Scientist: Which surface are we looking at? The target is a GreA/GreB family elongation factor from Catalimonadaceae, possibly just one domain of it, and the binder is a nanobody. Both are numbered sequentially along the chains shown here.
Target: MSKKIVVTERDYDLISKFVNYNPHNLSSYSYSRLVEELKEANIVSGDKIPEGVIGLNSEVTLYENTLGKEIKITLVVPSKVNPKNNKISIFSPLGVALIGYHEGDSVEWEVHGTVRQYKVLQVINSGHKE
Starting binder: QVQLVESGGGLVQAGGSLRLSCAASERTLGDYAIGWFRQAPGKEREFVAAINWRSGSTDYADSVKGRFTISRDNNKNTISLQMNSLKPEDTAVYYCAAGDSDWLYSNEVLYYHWGQGTQVTVSS

Predicted structure:
């Protein structure tokens, strides 16, 4: 619903450029929702992501209601995707659903008419280089 | 909305072959990667193989490489899984699933539409 997402200036710029130049890689629903969320986003200074906030290079533990399972993922730029290590694109439907949310949040997202619900159990932002 | 229906399951002797099919309700799967997953009794559902519909790129679980082949038929809007040199360990319910096509993911959480499954039983 209308929860304002939190993004760093760096992540906002990267996401905005992707949305503007690569709209074909997003479903109409994901595109529209992401554009709306970015307009209302709380943009924090610099490129250091706040504790507990999901952004680029975040390691995230989720509970997904439909499968009833926990999963650990890392959100990365497309060039660093590694499906075998659960490094998924920040611009994938799951990545887009999670950007800017906080540890403890519940997130709802629609992909091709299927609604997925996630509970964000843990976010780890420390230790990455880049 | 895409609906997926698996077919082709059955009973086969070890060393034999079986071909599974996945039919989709939508006329085009161009926006999807299609994966096959399997679940043996009492075990977690596991990745088997996936194909990017548009590019034709494929990936396989290590346990099935060289024995299974995933392929597509654009005209029939179907995906097939050819399973050769079957072992009793391949006994499972096999599921077809559709997810985003940006990569060929092996994690089931990234697949959003699922079929009901078809049983494959490999006798020793």
């Amino acid at each position: 619903m209308s929860k304002k997402i939190v993004v760093t200036e760096r992540d906002y710029d990267l996401i905005s450029k992707f949305v503007n130049y690569n709209p074909h890689n997003l479903s109409s629903y994901s595109y529209s929702r992401l554009v709306e969320e970015l307009k209302e986003a709380n943009i924090v200074s610099g490129d250091k992501i706040p504790e507990g906030v999901i952004g680029l290079n975040s390691e995230v533990t989720l509970y997904e209601n439909t499968l009833g399972k926990e999963i650990k993922i890392t959100l990365v730029v497309p060039s660093k995707v590694n499906p075998k290590n659960n490094k998924i694109s920040i611009f994938s439907p799951l990545g887009v659903a999670l950007i800017g949310y906080h540890e403890g949040d519940s997130v709802e997202w629609e992909v091709h008419g299927t609604v997925r619900q996630y509970k964000v159990l843990q976010v780890i932002n420390s230790g990455h280089k880049e | 909305q895409v609906q997926l229906v698996e077919s082709g399951g059955g009973l086969v002797q070890a060393g034999g072959s079986l071909r599974l099919s996945c039919a989709a309700s939508e006329r085009t799967l161009g926006d999807y990667a299609i994966g096959w997953f399997r679940q043996a009794p009492g075990k977690e559902r596991e990745f088997v193989a996936a194909i990017n519909w548009r590019s034709g790129s494929t990936d396989y679980a290590d346990s099935v490489k060289g024995r299974f082949t995933i392929s597509r038929d654009n005209n029939k809007n179907t995906i097939s899984l050819q399973m050769n040199s079957l072992k009793p360990e391949d006994t499972a319910v096999y599921y077809c699933a559709a997810g985003d096509s940006d990569w060929l993911y092996s994690n089931e959480v990234l697949y959003y539409h699922w079929g009901q499954g078809t049983q494959v039983t490999v006798s020793s």

Colleague: The binder covers a face built mostly of strands. Glu64, Lys69, Ile71, Ile88, Val111 and Arg116 of the target lie there, edged by a loop running from Val81 to Lys84, another loop at His112, and a short helix with Pro93 and Leu94. It is a greasy surface dotted with positive charge. The binder meets it mainly through CDR3, its longest loop. In the starting design, CDR3's Tyr105 rests on the target's Pro83 and Ile88, Val109 on Glu64, Leu67 and Ile71, and Tyr112 on Val111 and Arg116. Glu108 and the framework residue Glu44 both form salt bridges with Lys69. Every structure and every outcome we discuss is computed; no binding has been measured.

Scientist: The starting design is the first running best. Trial 1 makes three mutations in CDR3: p.Asp100Arg, p.Tyr105Ser and p.Tyr112His. How does it fare?

Colleague: Together they are predicted to be strongly damaging, so the starting design stays. Before the change, Asp100 sits against the target's Pro93, Tyr105 covers Pro83 and Ile88, and Tyr112 covers Val111 and Arg116. Afterwards the model cannot place the binder reliably, so the new contacts are unreadable. A likely reason is that serine is too small to replace a tyrosine over Pro83 and Ile88, though the trial cannot separate the three.

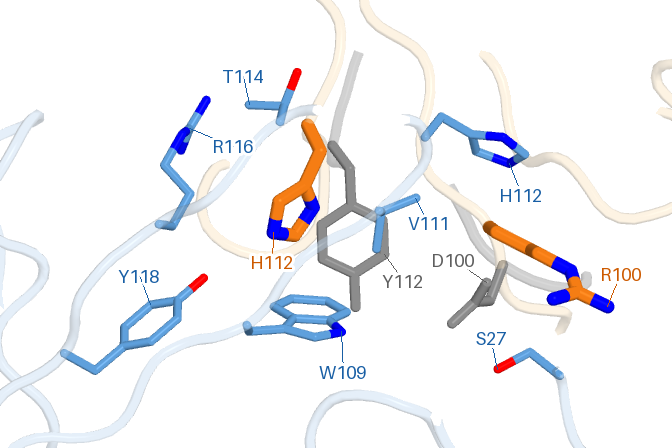
Close-up of p.Tyr112His and p.Asp100Arg, with the old side chains in gray, the new ones in orange and target residues including Val111, His112, Thr114 and Arg116 in blue. Only one of the repeated predictions is pictured each time, with dashes for its possible hydrogen bonds; the text goes by what most predictions agree on, which may be fewer bonds.

Scientist: Trial 2 goes back to the starting design and combines p.Tyr32Ile in CDR1 with p.Val109Ser and p.Tyr112Trp in CDR3. What do the predictions say?

Colleague: Strongly damaging again, and nothing is carried forward. Tyr32 lies on the target's His112. Val109 nestles against Glu64, Leu67 and Ile71, while its backbone hydrogen-bonds to Arg116. The variant has no dependable placement. Serine is more polar than valine and probably suits the greasy Ile71 region less well, but the other two mutations may matter as much.

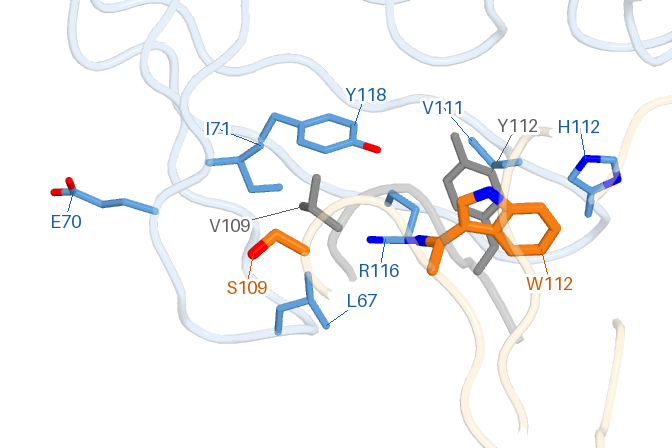
Close-up of p.Val109Ser and p.Tyr112Trp, with the target's Leu67, Ile71, Val111, His112 and Arg116 among the residues drawn.

Scientist: Trial 3, also on the starting design, has p.Asp100Asn, p.Tyr105Asp and p.Leu110Phe, all in CDR3. Is that set tolerated?

Colleague: No, it is predicted to be strongly damaging, and the running best is unchanged. Leu110 only grazes the target's Ile88 and Leu94 at this stage, whereas Tyr105 has fuller contact with Pro83 and Ile88. The modelled position of the variant is too uncertain to interpret. Putting a charged aspartate where an aromatic ring covers proline and isoleucine is a plausible cause, not a proven one.

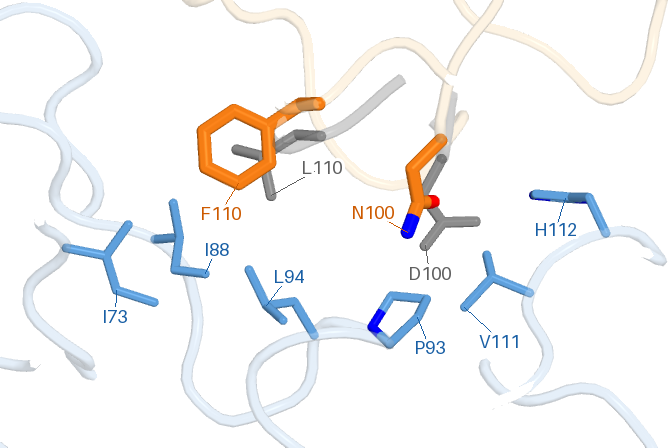
Close-up of p.Leu110Phe and p.Asp100Asn, with the target's Ile88, Pro93, Leu94, Val111 and His112 among the residues drawn.

Scientist: In trial 4 the starting design takes p.Tyr105Phe and p.Ser106Ile, neighbors in CDR3. What is the outcome?

Colleague: The pair is predicted to be strongly advantageous, and it becomes the new running best. Phe105 keeps the contacts of Tyr105 with the target's Pro83 and Ile88. Residue 106 changes more: serine merely brushes Pro83, while isoleucine lies along Lys84. Leu110, itself unchanged, now rests on Ile71. The likely benefit is extra nonpolar surface at the interface, but the two mutations come as a pair and their shares are unknown.

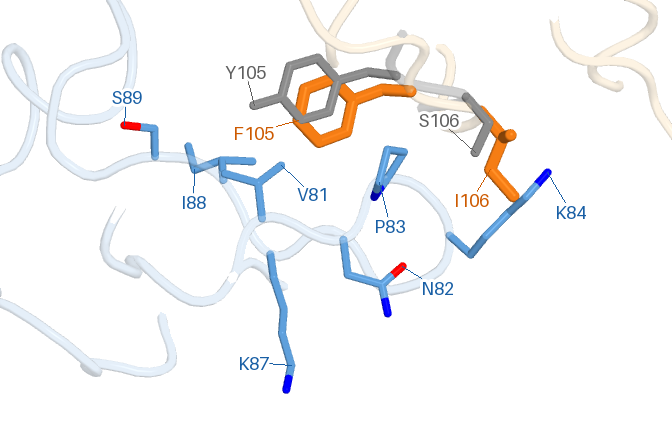
Close-up of p.Tyr105Phe and p.Ser106Ile, with the target's Pro83, Lys84 and Ile88 among the residues drawn.

Scientist: Trial 5 builds on that with p.Ser101Lys, p.Trp103His and p.Asn107Asp, again in CDR3. Does the interface accept them?

Colleague: It does: the set is predicted to be advantageous and is carried forward. Residue 101 has no steady contact with the target before or after. Trp103 touches Val81 and Ser89, and His103 keeps only Val81. Asp107 stays on Ile71 as Asn107 did, and adds contact and a hydrogen bond with the target's Asn86. That new polar contact may outweigh the smaller footprint at 103, although no single mutation can be credited.

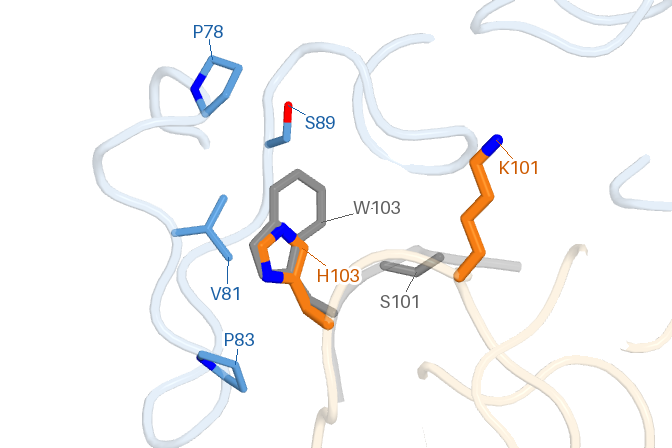
Close-up of p.Trp103His and p.Ser101Lys, with the target's Pro78, Val81, Pro83 and Ser89 drawn.

Scientist: Trial 6 puts p.Phe105Tyr, p.Asp107His and p.Val109Tyr into the new running best. What happens to the CDR3 contacts?

Colleague: They can no longer be read with confidence, and the combination is predicted to be strongly damaging. The running best holds. There, Phe105 covers the target's Pro83 and Ile88, Asp107 bonds with Asn86, and Val109 sits on Glu64, Leu67 and Ile71. Tyrosine is much bulkier than valine and may not fit at 109. Since Tyr105 belongs to the starting design, that change alone need not be the culprit.

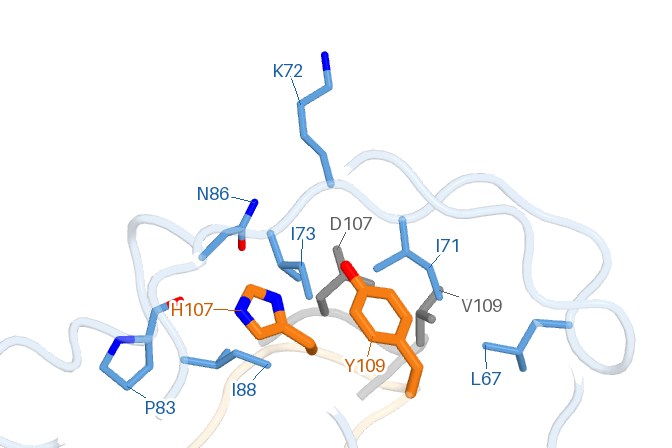
Close-up of p.Val109Tyr and p.Asp107His, with the target's Leu67, Ile71, Asn86 and Ile88 among the residues drawn.

Scientist: Trial 7 tests p.Leu104Val and p.Tyr111Trp on the same running best. Both are in CDR3. Where does that leave it?

Colleague: In place, because the pair is predicted to be damaging, though less severely than the sets before it that failed. Residue 104 just grazes the target's Pro83 either way. Trp111 gains a backbone hydrogen bond to Arg116, and the framework's Gln1 gains one to Thr114. Against that, Asp59 in CDR2 loses its salt bridge with Lys84. Losing this pairing of opposite charges may be the cost.

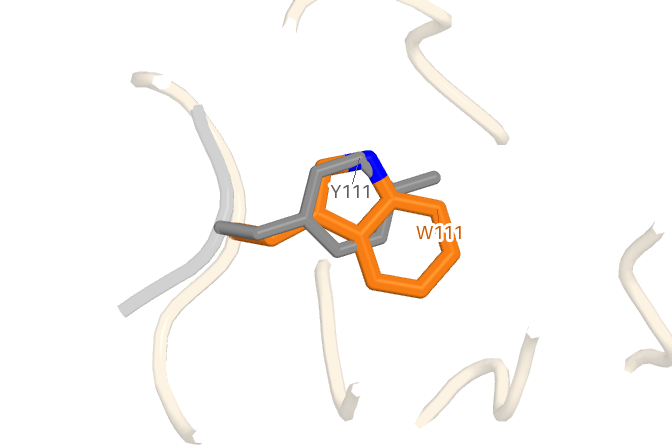
Close-up of p.Tyr111Trp, with no target residue near enough to be drawn.

Scientist: For trial 8, the running best from trial 5 receives p.Asp100Ser and p.Asp107Glu. Glutamate keeps the negative charge, so does the design hold up?

Colleague: The prediction is strongly damaging, and neither mutation is kept. Asp100 only skims the target's Ser92 and Pro93 here, while Asp107 touches Ile71 and Asn86 and hydrogen-bonds to Asn86. The variant's pose is unreliable. If position 107 is responsible, charge alone is not enough there, and glutamate's extra length may be the problem.

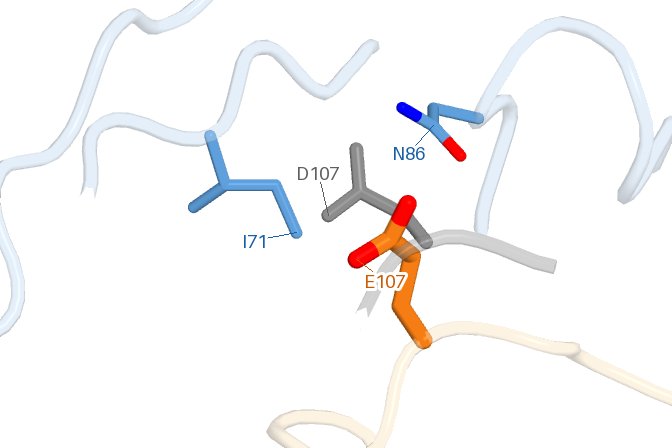
Close-up of p.Asp107Glu, with the target's Ile71 and Asn86 drawn.

Scientist: Trial 9 applies p.Leu104Val, p.Tyr112Val and p.His113Thr to the same design. What do they do at the Val111 and His112 end?

Colleague: They are predicted to be strongly damaging, so the running best is retained, and this time the contacts are readable. Val112 still meets the target's Val111 and Arg116 and keeps the backbone hydrogen bond to Arg116. Thr113 loses both the contact with His112 and the hydrogen bond to Thr114 that His113 makes. Elsewhere, His103 shifts from Val81 to Leu94, and Asp107 drops its bond to Asn86. Threonine is smaller than histidine, which may explain the loss at 113.

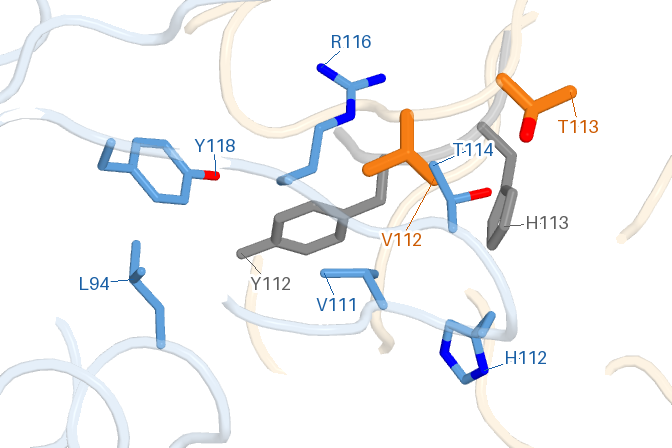
Close-up of p.Tyr112Val and p.His113Thr, with the target's Val111, His112, Thr114 and Arg116 among the residues drawn.

Scientist: Trial 10 is a subtler pair on that running best: p.Val109Leu and p.Tyr112Phe. Are such close relatives tolerated?

Colleague: They are not; the prediction is strongly damaging and the design stays as it was. Val109 lies against the target's Glu64, Leu67 and Ile71, and Tyr112 against Val111 and Arg116. The model gives no trustworthy placement for the replacements. Leucine is a little larger than valine and phenylalanine lacks tyrosine's hydroxyl, so either small difference could matter.

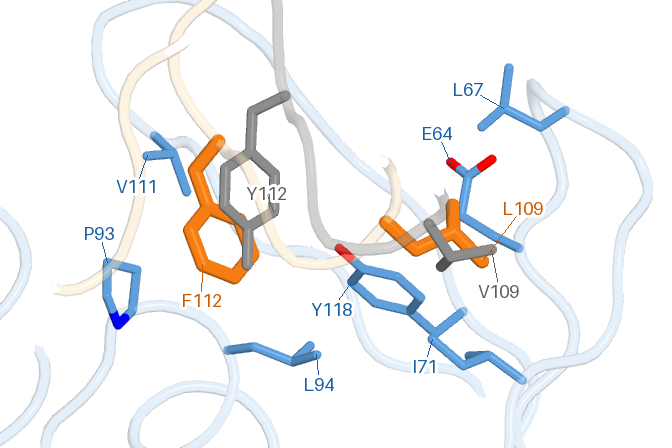
Close-up of p.Val109Leu and p.Tyr112Phe, with the target's Glu64, Leu67, Ile71 and Val111 among the residues drawn.

Scientist: Trial 11 reaches into CDR2 with p.Asp59Tyr and adds p.Ile106Arg and p.His113Gln in CDR3. What becomes of the contacts with Lys84?

Colleague: They weaken, and the set is predicted to be strongly damaging, leaving the running best alone. Tyr59 still touches the target's Lys84 but cannot form Asp59's salt bridge. Arg106 just skims Lys84, where Ile106 had fuller contact. Gln113 keeps the hydrogen bond to Thr114 but loses His112. His103 moves from Val81 to Ile88, and Phe105 adds Asn86. Removing a negative charge and adding a positive one beside a lysine is a reasonable explanation.

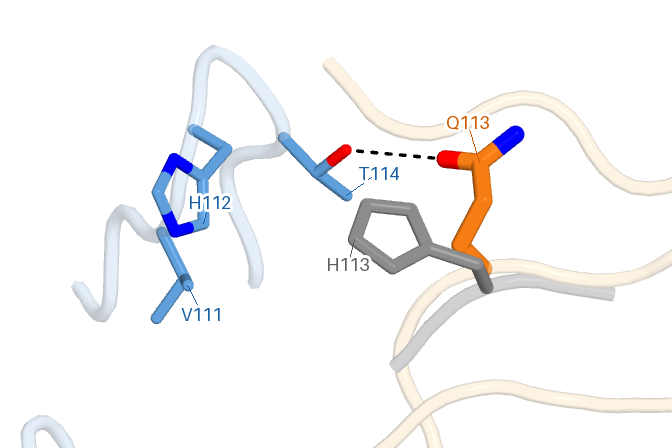
Close-up of p.His113Gln, with the target's Val111, His112 and Thr114 drawn.

Scientist: Trial 12 repeats p.Leu104Val and p.Tyr111Trp from trial 7 and adds p.Ser55Gly in CDR2. Does the extra mutation change anything?

Colleague: Yes: the trio is predicted to be advantageous and becomes the new running best. Because the other two are damaging without it, p.Ser55Gly makes the difference in this setting. Yet neither Ser55 nor Gly55 has a steady contact with the target, so the contacts don't show how. Trp111 now grazes Arg116, Asp100 gains a hydrogen bond to His112, and Ile106 loosens its hold on Lys84.

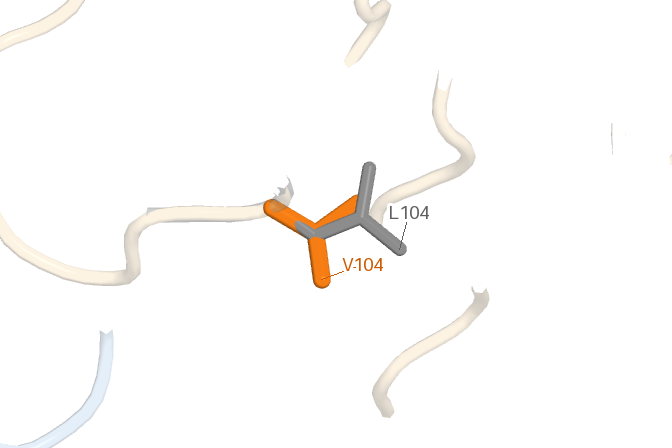
Close-up of p.Leu104Val, with no target residue near enough to be drawn.

Scientist: Trial 13 places p.Asp100Ala, p.Ile106Arg and p.Val109Phe on this newer running best. How do they do?

Colleague: Strongly damaging is the prediction, and none is adopted. Asp100 now rests on the target's His112 and hydrogen-bonds to it, which alanine's side chain cannot do. Ile106 brushes Pro83 and Lys84, and Val109 sits on Glu64 and Ile71. With no reliable pose for the variant, the loss at 100 is only one candidate.

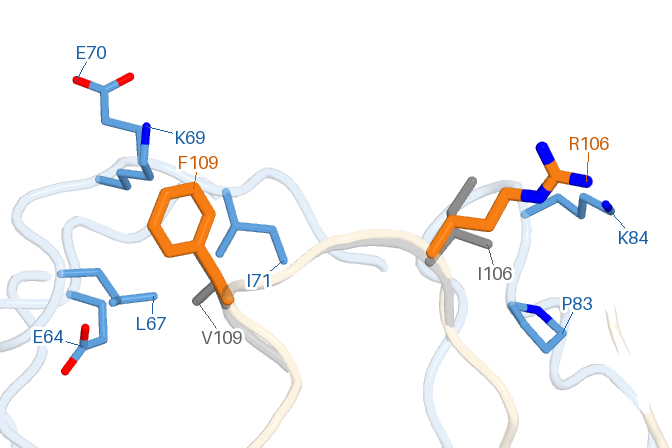
Close-up of p.Val109Phe and p.Ile106Arg laid onto the earlier design's pose, with the target's Glu64, Ile71, Pro83 and Lys84 among the residues drawn.

Scientist: With trial 14, the trial 12 design takes p.Phe105Leu and p.Ile106Ser. Can leucine stand in for the ring?

Colleague: Apparently not in this pairing, which is predicted to be strongly damaging. The running best remains. Phe105 covers the target's Pro83 and Ile88, and Ile106 lightly touches Pro83 and Lys84; the variant's own contacts are unresolved. Leucine is greasy but not aromatic, which may count against it, while serine also removes nonpolar surface next door.

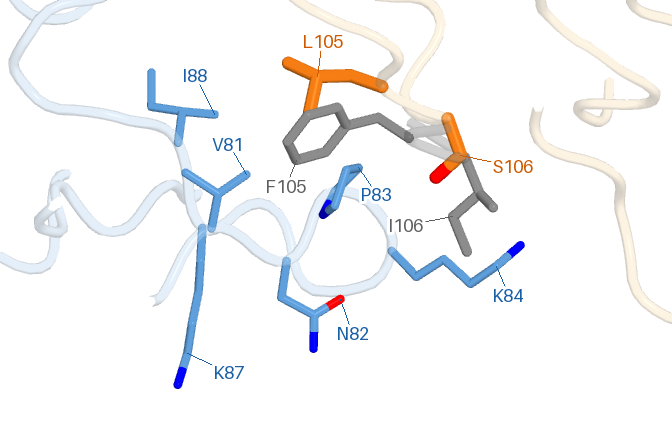
Close-up of p.Phe105Leu and p.Ile106Ser, with the target's Pro83, Lys84 and Ile88 among the residues drawn.

Scientist: Trial 15 combines p.Asp100Ser, p.Glu108Leu and p.Val109Phe on the same design. What does the middle one remove?

Colleague: It removes the salt bridge between Glu108 and the target's Lys69, and the set is predicted to be strongly damaging, so it is dropped. Glu108 also lies against Leu67, Asp100 bonds with His112, and Val109 meets Glu64 and Ile71. The variant cannot be placed with confidence. An uncharged leucine cannot pair with Lys69, a probable part of the harm.

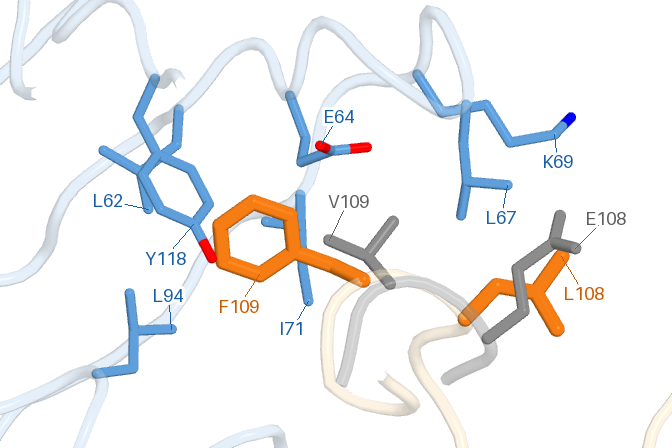
Close-up of p.Val109Phe and p.Glu108Leu laid onto the earlier design's pose, with the target's Glu64, Leu67, Lys69 and Ile71 among the residues drawn.

Scientist: Trial 16 has p.Gly99Phe, p.His103Asn and p.Phe105Trp, still against the trial 12 design. Does a larger aromatic at 105 work?

Colleague: Not in this company: the prediction is strongly damaging, and the running best is kept. Gly99 just skims the target's His112, His103 sits on Val81, and Phe105 on Pro83 and Ile88. The new arrangement is too uncertain to read. Two of the mutations add considerable bulk, so crowding is a fair guess.

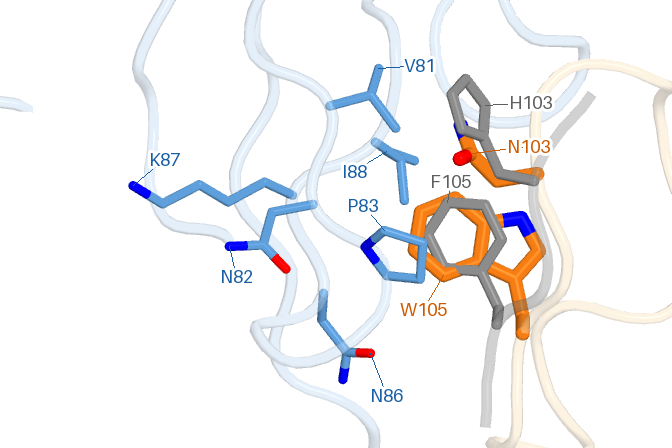
Close-up of p.Phe105Trp and p.His103Asn, with the target's Val81, Pro83, Asn86 and Ile88 among the residues drawn.

Scientist: Trial 17 pairs p.Phe105Ile with p.Asp107Ser on that design. What is the verdict?

Colleague: Both are set aside, since the pair is predicted to be strongly damaging. Phe105 rests on the target's Pro83 and Ile88, while Asp107 touches Ile71 and hydrogen-bonds to Asn86. No firm pose emerges for the variant. Isoleucine lacks the aromatic ring and serine lacks the charge, and either loss could contribute.

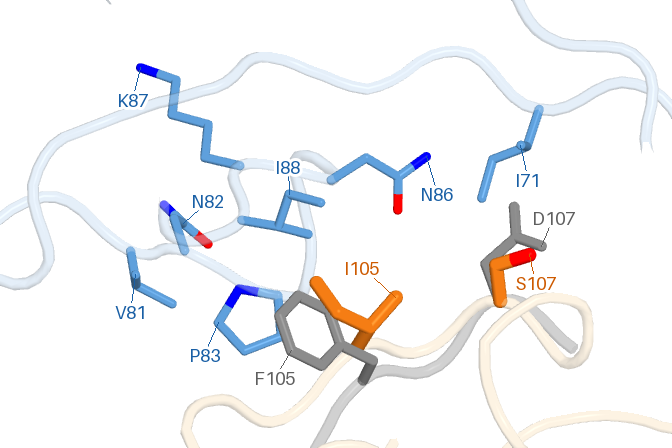
Close-up of p.Phe105Ile and p.Asp107Ser, with the target's Ile71, Pro83, Asn86 and Ile88 among the residues drawn.

Scientist: Trial 18 brings p.Tyr32Phe in CDR1 together with p.Asp107Asn and p.Leu110Val in CDR3. Are these mild swaps tolerated?

Colleague: They are predicted to be strongly damaging, and the trial 12 design stands. Tyr32 lies on the target's His112, Asp107 touches Ile71 and bonds with Asn86, and Leu110 rests on Ile71. The variant's contacts cannot be resolved. Valine is smaller than leucine and may cover Ile71 less well, but the loss of charge at 107 is an equal suspect.

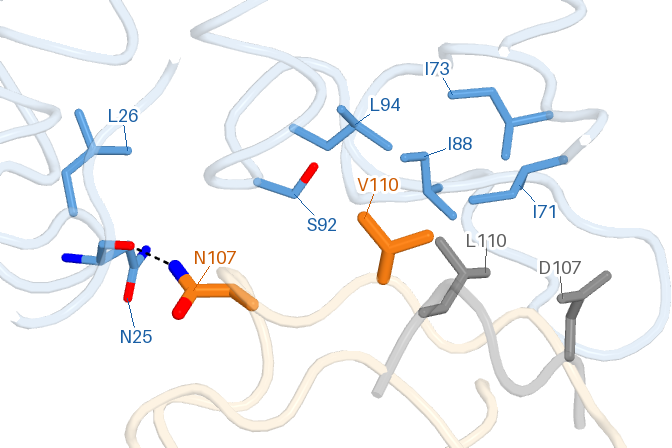
Close-up of p.Leu110Val and p.Asp107Asn, with the target's Ile71, Ile88, Ser92 and Leu94 among the residues drawn.

Scientist: So which design is the overall best?

Colleague: The one from trial 12, predicted to be strongly advantageous over the start. It carries p.Ser55Gly, p.Ser101Lys, p.Trp103His, p.Leu104Val, p.Tyr105Phe, p.Ser106Ile, p.Asn107Asp and p.Tyr111Trp.
Final binder: QVQLVESGGGLVQAGGSLRLSCAASERTLGDYAIGWFRQAPGKEREFVAAINWRGGSTDYADSVKGRFTISRDNNKNTISLQMNSLKPEDTAVYYCAAGDKDHVFIDEVLWYHWGQGTQVTVSS

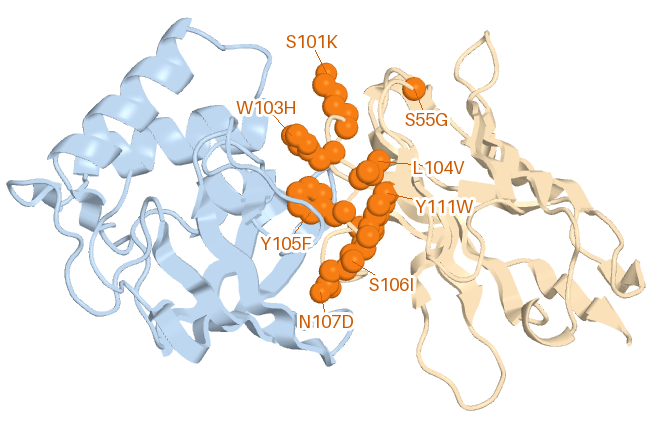
The whole final complex, with the target in pale blue, the binder in pale orange and the side chains that differ from the start as orange spheres.

Scientist: What does this target want from a binder?

Colleague: The predictions favor a CDR3 that is greasy in the middle and charged at chosen points. Position 105 wants an aromatic ring over the target's Pro83 and Ile88. Phenylalanine does best, and the designs with serine, aspartate, leucine, isoleucine or tryptophan all fail. Valine at 109 and leucine at 110 suit the Ile71 region, and both smaller and larger replacements appear only in losing sets. Isoleucine at 106 is favored over serine or arginine.

Negative charge belongs opposite the lysines: Glu44 and Glu108 facing Lys69, and Asp59 facing Lys84. Aspartate is also preferred at 107, beside Asn86, and at 100, near His112. Around His112, Tyr32, Tyr112 and His113 are best left alone, as even phenylalanine for either tyrosine occurs only in damaging sets.

What to avoid is polar or charged residues at 105, arginine at 106, and the loss of those acidic side chains. The doubt is that nearly all these mutations come in groups, so most lessons describe combinations. The exception is p.Ser55Gly, whose benefit is isolated alongside p.Leu104Val and p.Tyr111Trp but not explained by any contact.